# Substitutions in an antibody Fv modelled against a ribbon-helix-helix protein

The target is a ribbon-helix-helix domain-containing protein from Xanthobacter.

Target sequence: MSPKTPHEQAKQNRRSELKRSVVVAGRKTSVTLEAPFWEALQDIARERAVTATGLVNEINAHRATTNLSAAIRIYVLDYYRAQVRSLRATRPHAS

Starting Fv (VH and VL, each numbered sequentially): VH: QVQLVQSGAEVKKPGASVKVSCKASGYTRTLHAMHWVRQAPGQRPEWMGWIRLDDGKTKYSQKFQDRVNLTRDTSASTVFMELINLRFEDTAIYYCIRGFYKVPWGQGTLVTVSS VL: EIVLTQSPLSLPVTLGQPASISCRSSQDLVDDFGDTYLNWFQQRPGQSPRRLIYKASILDSGVPDRFSGSGSGTDFTLRISRVEAEDIGVYYCMQLVQSITTFGQGTRLEIK

Backbone model:
């Protein structure tokens, strides 16, 4: 088995899941996300003027059917999709 | 590109109130906290509070909580800062800010309190 | 309330020389995830403040690498390795812990 190149290792590292303990609804809860999702979660928390733990609790309170990690990933995706829609609203319609 | 456009300069007497608007152009939905900060001449910026446009939640600086009221009009993507019982030391430039991120601050609204 | 105390309040420097600005917090600025919520802002004359550094040490994009931030807990430092004329202005530390924001008193950087 050939050793990974630096590029392949960096790509693997970003896909690797990271486990963190978060207090959710008063209980310690294990949350596992890839590094880009942890980074995005922290960025969104700052923009919303909440802590990262506070944002996780907001997401948990409104999730319906998925586990918490999946709910966080969907939330992150939806957050940035809403930003893209907002930016597109400033341009004239294309025919 | 997101822009924060504030209402124009105001001159007020002590004891009056002022209401400054800040319109966020460039998006139809905002999940961000909109902060209000003021800066008197030669002074540090003072954080006054924030409001989230989507749910209307607010948080106020302890210094201003009894005199400041933050409100929103989601249909116009606009937030408002009202400061009551104005004093001479309230003379400052008032800025609206989206989350202290890289997005430019609002252009500022000079409020002058004079007799 | 978290109080940020800057020193010095006025800093005359010679072009090309280093400059160092301290910020001390009355409370630890670390969040639940171990990130430090200390920012540095630059305010050039007649302009609104611009963020230079976030999380105590991370440079914003477009900020020259002669700027650096360091520190942890309650003691933080902004450093300019070689001061340039465009660096004239007032520098503020700022914290955003638990959704509450405060600024330091500012350090006026002047070219002598």
């Amino acid at each position: 088995m050939s050793p990974k190149t630096p590029h392949e290792q960096a790509k693997q590292n970003r896909r690797s899941e990271l486990k963190r303990s978060v207090v959710v609804a008063g209980r310690k809860t294990s949350v596992t996300l890839e590094a880009p999702f942890w980074e995005a979660l922290q960025d969104i928390a700052r923009e919303r003027a909440v802590t990262a733990t506070g944002l996780v609790n907001e997401i948990n309170a409104h999730r319906a059917t998925t586990n918490l990690s999946a709910a966080i990933r969907i939330y992150v995706l939806d957050y940035y999709r809403a930003q893209v829609r907002s930016l597109r609203a400033t341009r004239p319609h294309a025919s | 590109q997101v822009q924060l456009v504030q209402s124009g300069a105001e001159v007020k007497k002590p004891g009056a109130s002022v209401k400054v608007s800040c319109k966020a152009s460039g998006y139809t939905r905002t999940l961000h906290a909109m902060h209000w900060v003021r800066q008197a001449p030669g002074q540090r910026p003072e954080w006054m509070g924030w409001i989230r446009l989507d749910d209307g939640k607010t948080k106020y600086s302890q210094k201003f909580q009894d005199r400041v009221n933050l409100t929103r009009d989601t249909s116009a993507s606009t937030v408002f800062m009202e400061l009551i019982n104005l004093r001479f030391e309230d003379t400052a430039i008032y800025y609206c800010i989206r989350g202290f991120y890289k997005v430019p601050w609002g252009q500022g609204t000079l409020v002058t309190v004079s007799s | 309330e978290i109080v940020l105390t800057q020193s010095p309040l006025s800093l005359p420097v010679t072009l090309g020389q280093p400059a160092s600005i301290s910020c001390r917090s009355s409370q630890d600025l670390v969040d639940d995830f171990g990130d430090t919520y200390l920012n540095w802002f630059q305010q050039r004359p007649g302009q609104s403040p611009r963020r230079l550094i976030y999380k105590a040490s991370i440079l914003d994009s477009g900020v020259p690498d002669r700027f650096s931030g360091s520190g942890s807990g309650t003691d933080f430092t902004l450093r300019i390795s070689r001061v340039e004329a465009e660096d004239i202005g007032v520098y503020y530390c700022m914290q955003l812990v638990q959704s509450i924001t405060t600024f330091g008193q500012g350090t006026r950087l002047e070219i002598k």

All structures and binding changes were computed, not measured, and reflect how a structure prediction model scored each interface.

## VH A33M + VL F33K + VL S99I

VH A33, in CDR-H1, shared a backbone hydrogen bond with target E47. VL F33, in CDR-L1, nestled among target V22, W38, Q42 and A52, while VL S99, in CDR-L3, hydrogen-bonded to the target A49 backbone.

Predicted affinity fell, and the mutant could not be placed reliably. Lysine may have suited the largely nonpolar patch poorly, but it was not tested alone.

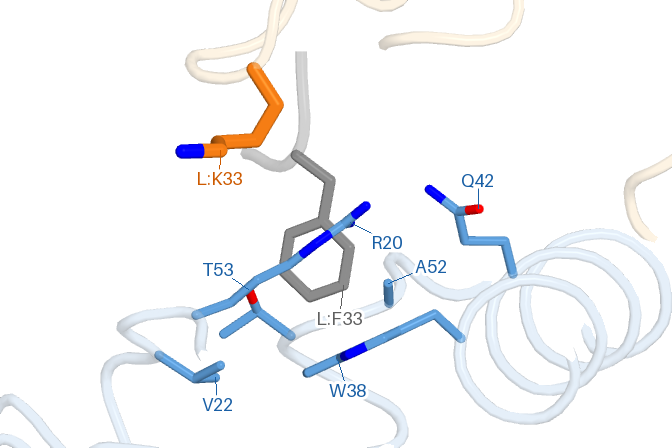
VL F33K is overlaid on the parent pose near target V22, W38 and A52, with the old side chain gray, the new one orange and target residues blue. Dashes in these pictures mark polar contacts in a single prediction; the text goes by what most predictions agree on, which may be fewer bonds.

## VH A33T + VH H35N + VH R52Y

VH A33 lay against target R48, and VH H35 grazed target A49. VH R52, in CDR-H2, also leaned on R48 despite their like charges.

The mutant underperformed in silico, with an uncertain pose. Removing a possible repulsion was evidently not enough in this combination.

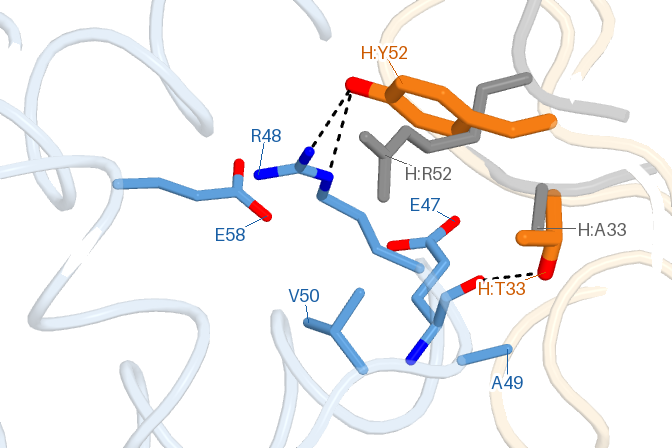
VH R52Y and VH A33T are shown beside target E47, R48 and A49.

## VH A33I + VH R52L + VH R98S

VH A33 and VH R52 both met target R48, whereas VH R98, in CDR-H3, had no consistent partner.

This was a poorer predicted binder, again without a dependable pose. Each mutant so far had enlarged VH A33, suggesting limited room where the backbones meet, although accompanying substitutions could also be responsible.

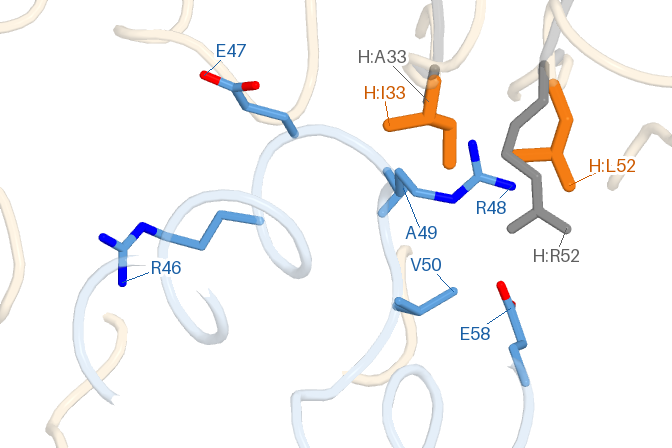
VH R52L and VH A33I are overlaid on the parent pose near target E47, R48 and A49.

## VH F100Y

VH F100, in CDR-H3, made no persistent contact with the target.

Predicted affinity was essentially unchanged, and the starting design remained the parent sequence. The pose was too uncertain to assign the added hydroxyl a role.

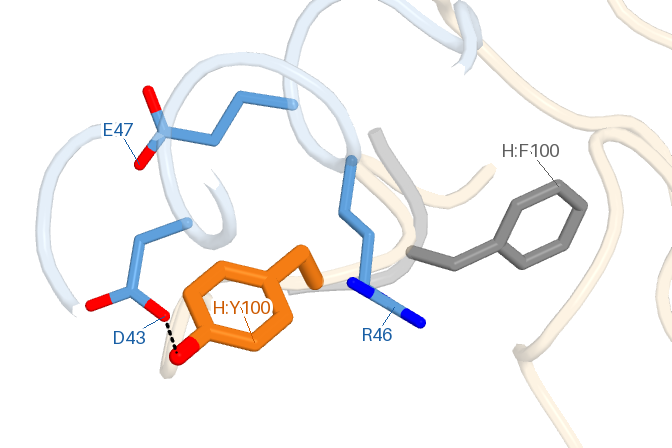
VH F100Y is shown with target D43, R46 and E47.

## VH G26E + VH L31F + VL S99Y

In CDR-H1, VH G26 brushed target T90, and VH L31 rested on target Y79 while forming a backbone hydrogen bond to target R48. VL S99 bonded to the target A49 backbone.

The mutant was inferior by the score. All three residues had grown, but without a trustworthy pose the cause remained unclear.

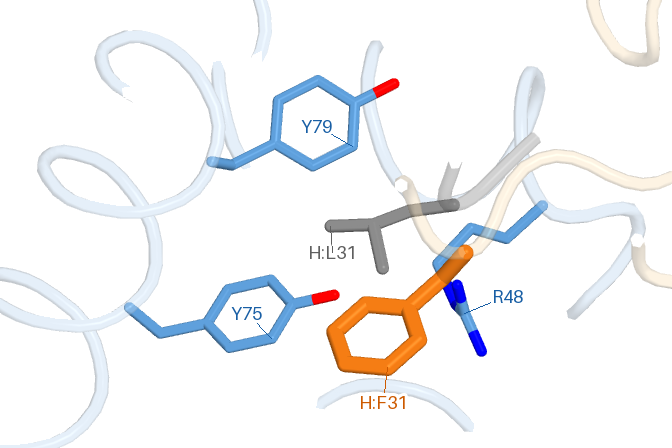
VH L31F is overlaid on the parent pose beside target R48, Y75 and Y79.

## VH L31G

This substitution removed the leucine side chain that lay against target Y79.

Predicted affinity rose, and the mutant became the parent sequence. Glycine kept the backbone hydrogen bond to target R48 and gave up the Y79 contact, which therefore appeared dispensable. Greater backbone freedom may have helped the loop settle, though the contacts alone did not explain the gain.

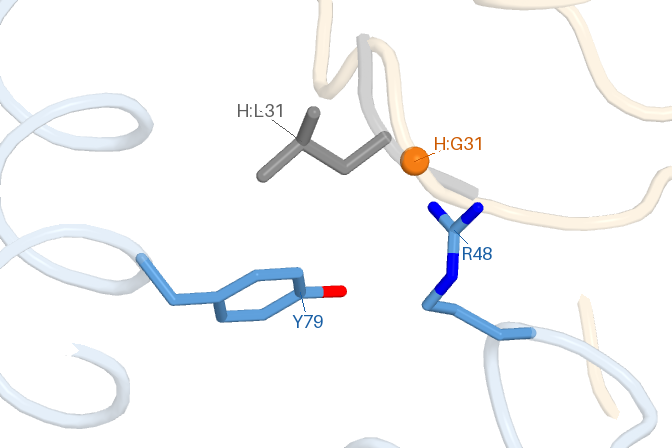
VH L31G is shown with target R48 and Y79.

## VL F33E

In the new parent sequence, VL F33 spanned target R20 and V22 on a strand and W38 and A52 on helices.

Predicted affinity was lower. Glutamate retained only the W38 contact and formed no salt bridge with R20, although VH Y101 moved against target E47. A charged group was probably a poor replacement for a broad ring on this mostly nonpolar surface.

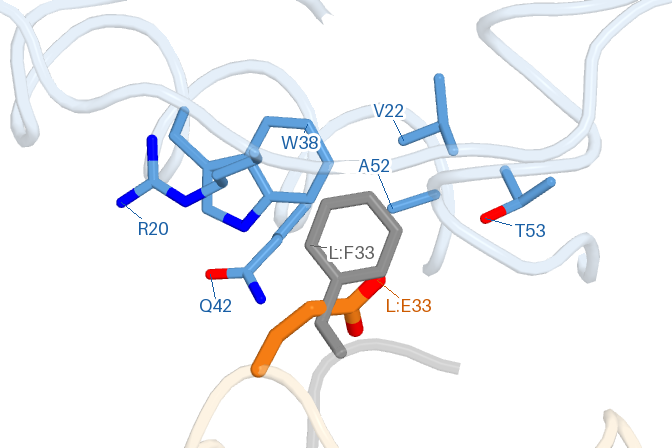
VL F33E is shown among target R20, V22, W38 and A52.

## VH D54E + VH Y101R + VL F33L

VH D54, in CDR-H2, formed a salt bridge with target R48, and VH Y101, in CDR-H3, skimmed target E47. VL F33 covered the patch around target W38.

The combination underperformed in silico. VH E54 kept the salt bridge, VH R101 added one with E47, and VL D35 gained one with target R20. However, VL L33 no longer reached R20 or target V22, and R48 lost its contacts with VH G31 and VH R52. These losses may have outweighed the new charge pairs.

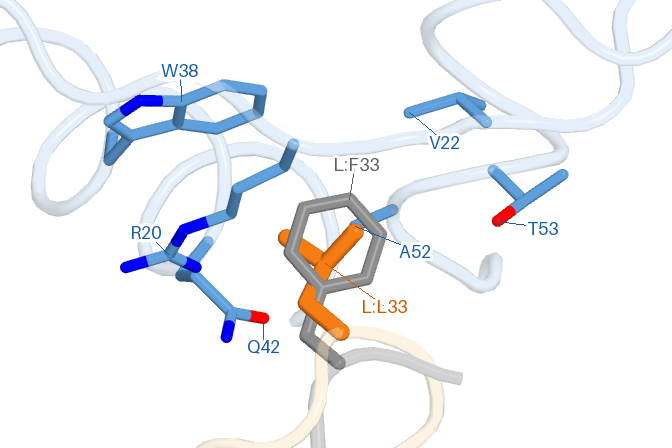
VL F33L is shown with target R20, V22, W38, Q42 and A52.

## VH G26F

VH G26 lay at the rim of the interface, just reaching target T90.

Predicted affinity held steady, so the substitution was not kept. The ring settled onto helical target residues S86, L87 and T90, and VH R98 gained a salt bridge with target E47. Covering more of this peripheral helix apparently offered little.

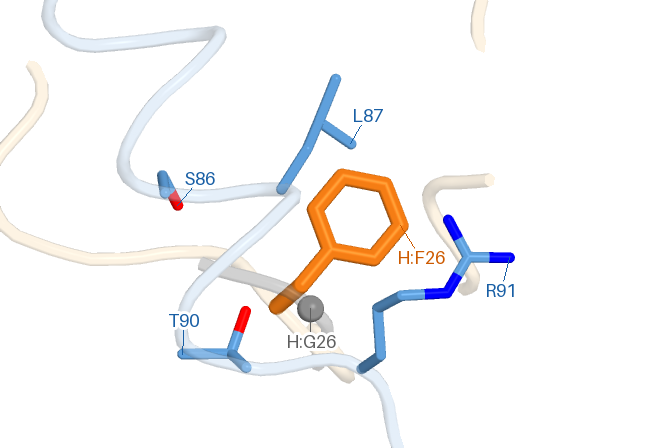
VH G26F is shown near target S86, L87 and T90, with the parent overlaid on the new pose.

## VH G31F + VH Y101N + VL F33S

VH G31 bonded to target R48 through its backbone, VH Y101 lightly touched target E47, and VL F33 occupied the W38 patch of the target.

The mutant was comparable by the score and was not retained. VL S33 touched only W38, and VH N101 remained marginal. VH F31 kept the backbone bond and reached target I44, R48, Y75 and Y79, while VH R29 engaged Y79 and target A82. Gains on VH may have offset losses on VL, and VH position 31 could evidently accommodate a large residue.

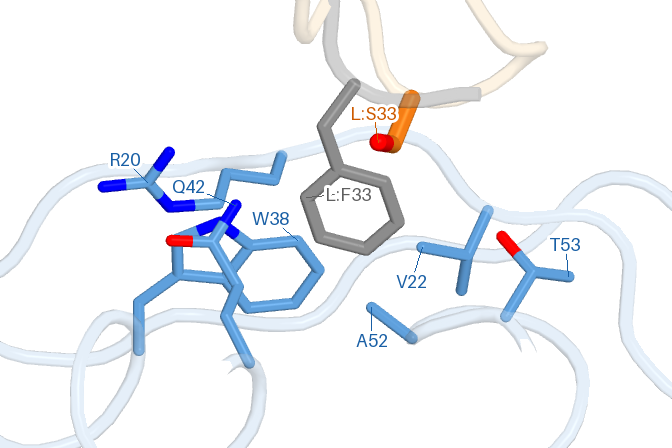
VL F33S is shown among target R20, V22, W38 and A52.

## VH G31M + VH D55Q + VL D35N

VH G31 held its backbone bond to target R48, which VH D55 only grazed. VL D35, in CDR-L1, hydrogen-bonded to target Q42.

Predicted affinity fell sharply, and no reliable pose emerged. Losing two negative charges may have weakened attraction to an arginine-rich site, but no single substitution could be blamed.

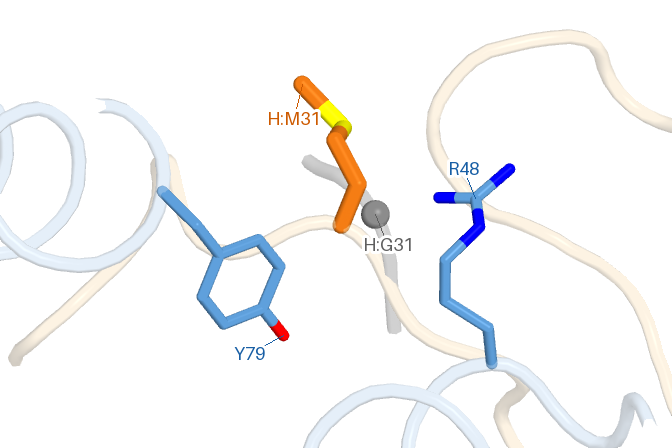
VH G31M is overlaid on the parent pose beside target R48 and Y79.

## VH R29L + VH D54N + VL K55R

VH R29 formed a salt bridge with target E47 and lay against target Q83. VH D54 paired with target R48, while VL K55, in CDR-L2, scarcely reached target Q42.

The mutant was a far poorer predicted binder, with an unresolved placement. Neither leucine nor asparagine can form a salt bridge, so the simultaneous loss of pairing with E47 and R48 was a plausible cause.

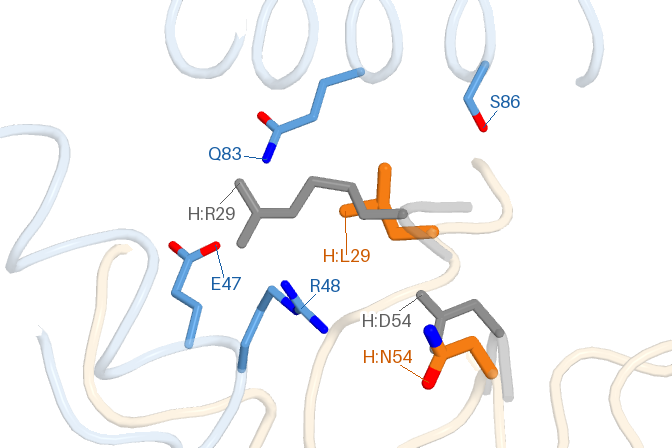
VH R29L and VH D54N are shown with target E47, R48 and Q83.

## VL D35T + VL Y37F + VL S99T

VL D35 hydrogen-bonded to target Q42. VL Y37, also in CDR-L1, leaned on target R46 and hydrogen-bonded to it, and VL S99 rested against target A49.

Predicted affinity rose greatly, and this mutant became the parent sequence. VL T35 preserved the Q42 bond without a charge. VL F37 gave up the hydrogen bond but lay across both Q42 and R46, and VL T99 extended along the target loop to V50. Elsewhere, VL D31 closed onto Q42 and R46, and VH Y101 bonded to target Q83. A snugger fit probably contributed, although the credit could not be divided among the substitutions.

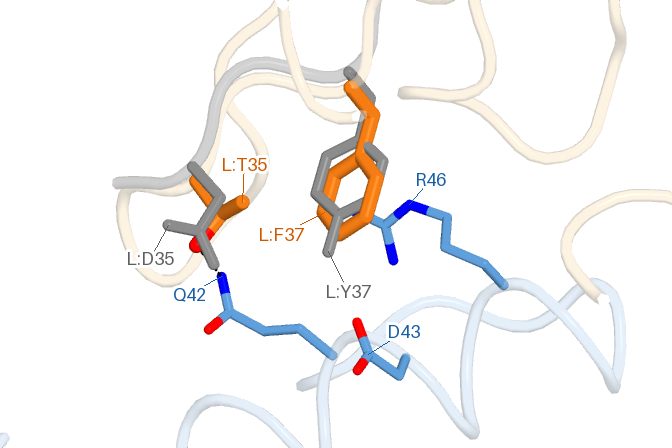
VL Y37F and VL D35T are shown near target Q42, D43 and R46, with the parent overlaid on the new pose.

## VH H32F + VH D54E + VH F100Y

VH H32, in CDR-H1, contacted target E47, VH D54 paired with target R48, and VH F100 now lay on target D43 and R46.

Predicted affinity hardly moved, and the parent sequence was kept. Each replacement preserved those contacts, consistent with its similar chemistry, although VH E54 also approached the like-charged target E58. Backbone hydrogen bonds appeared from VH G31 to target Y79 and from VL V97 to R46, while VH Y101 lost its bond to target Q83.

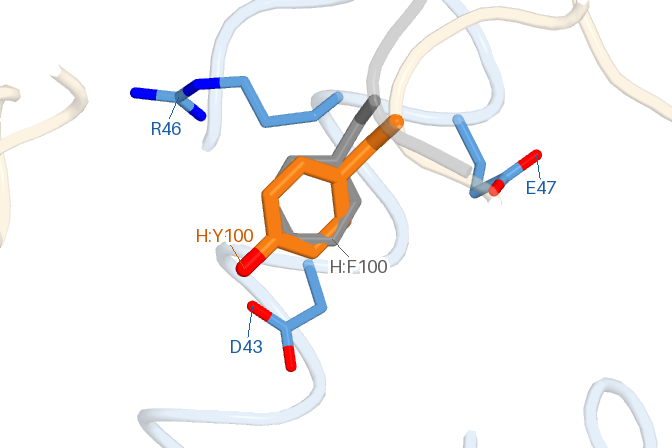
VH F100Y is shown beside target D43, R46 and E47.

## VL I58R

VL I58, in CDR-L2, had no lasting contact with the target.

The mutant performed about equally in silico and was not adopted. Arginine formed a salt bridge with target E39, but the bond between VH Y101 and target Q83 disappeared. The changes may have cancelled, or the new pair may have been worth little, as is common for solvent-exposed salt bridges.

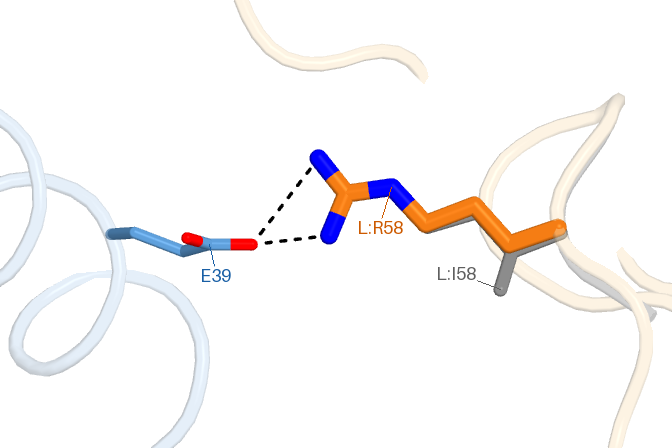
VL I58R is shown with target E39.

## What the predictions favor

The best design carried VH L31G + VL D35T + VL Y37F + VL S99T. Its predicted affinity was far higher than that of the starting Fv, and its interface was modelled with moderate confidence.

Final sequence: VH: QVQLVQSGAEVKKPGASVKVSCKASGYTRTGHAMHWVRQAPGQRPEWMGWIRLDDGKTKYSQKFQDRVNLTRDTSASTVFMELINLRFEDTAIYYCIRGFYKVPWGQGTLVTVSS VL: EIVLTQSPLSLPVTLGQPASISCRSSQDLVDDFGTTFLNWFQQRPGQSPRRLIYKASILDSGVPDRFSGSGSGTDFTLRISRVEAEDIGVYYCMQLVQTITTFGQGTRLEIK

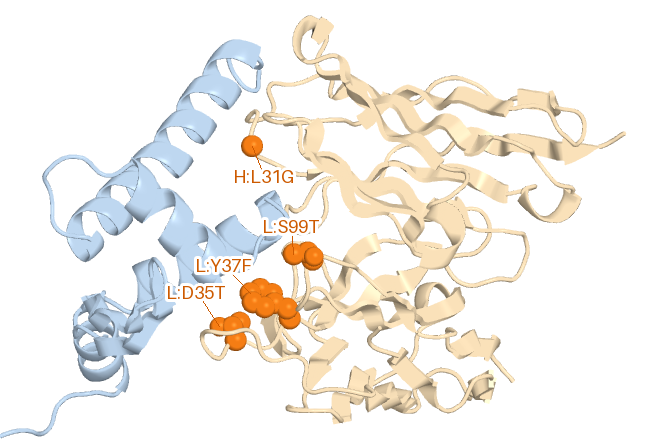
The final complex is shown with the target pale blue, the binder pale orange and side chains that differ from the start as orange spheres.

The predictions favored a binder centred on the target helix from Q42 to R48 and the loop that follows. On VL, this meant an aromatic ring at position 37 across Q42 and R46, a small hydrogen-bonding residue at 35, and threonine at 99 against A49 and V50, a trio supported only as a set. VL D31 paired with R46, and VL K55 with target D43. Phenylalanine at VL 33 covered the target's V22, W38 and A52 patch more fully than glutamate, leucine or serine.

On VH, the predictions favored glycine over leucine at 31, alanine at 33 where the backbone met target E47, and an acidic residue at 54 facing target R48. VH R52 also held R48, VH R98 paired with E47, and aromatic residues at VH 32, 100 and 101 lined the same helix.

The clearest change to avoid was glutamate at VL 33. Enlarging VH A33, placing bulky residues at VL 99 and removing the salt bridges to E47 and R48 also looked unfavorable, though only combinations were tested. Extra contacts at the rim, near target T90 or E39, brought no predicted benefit.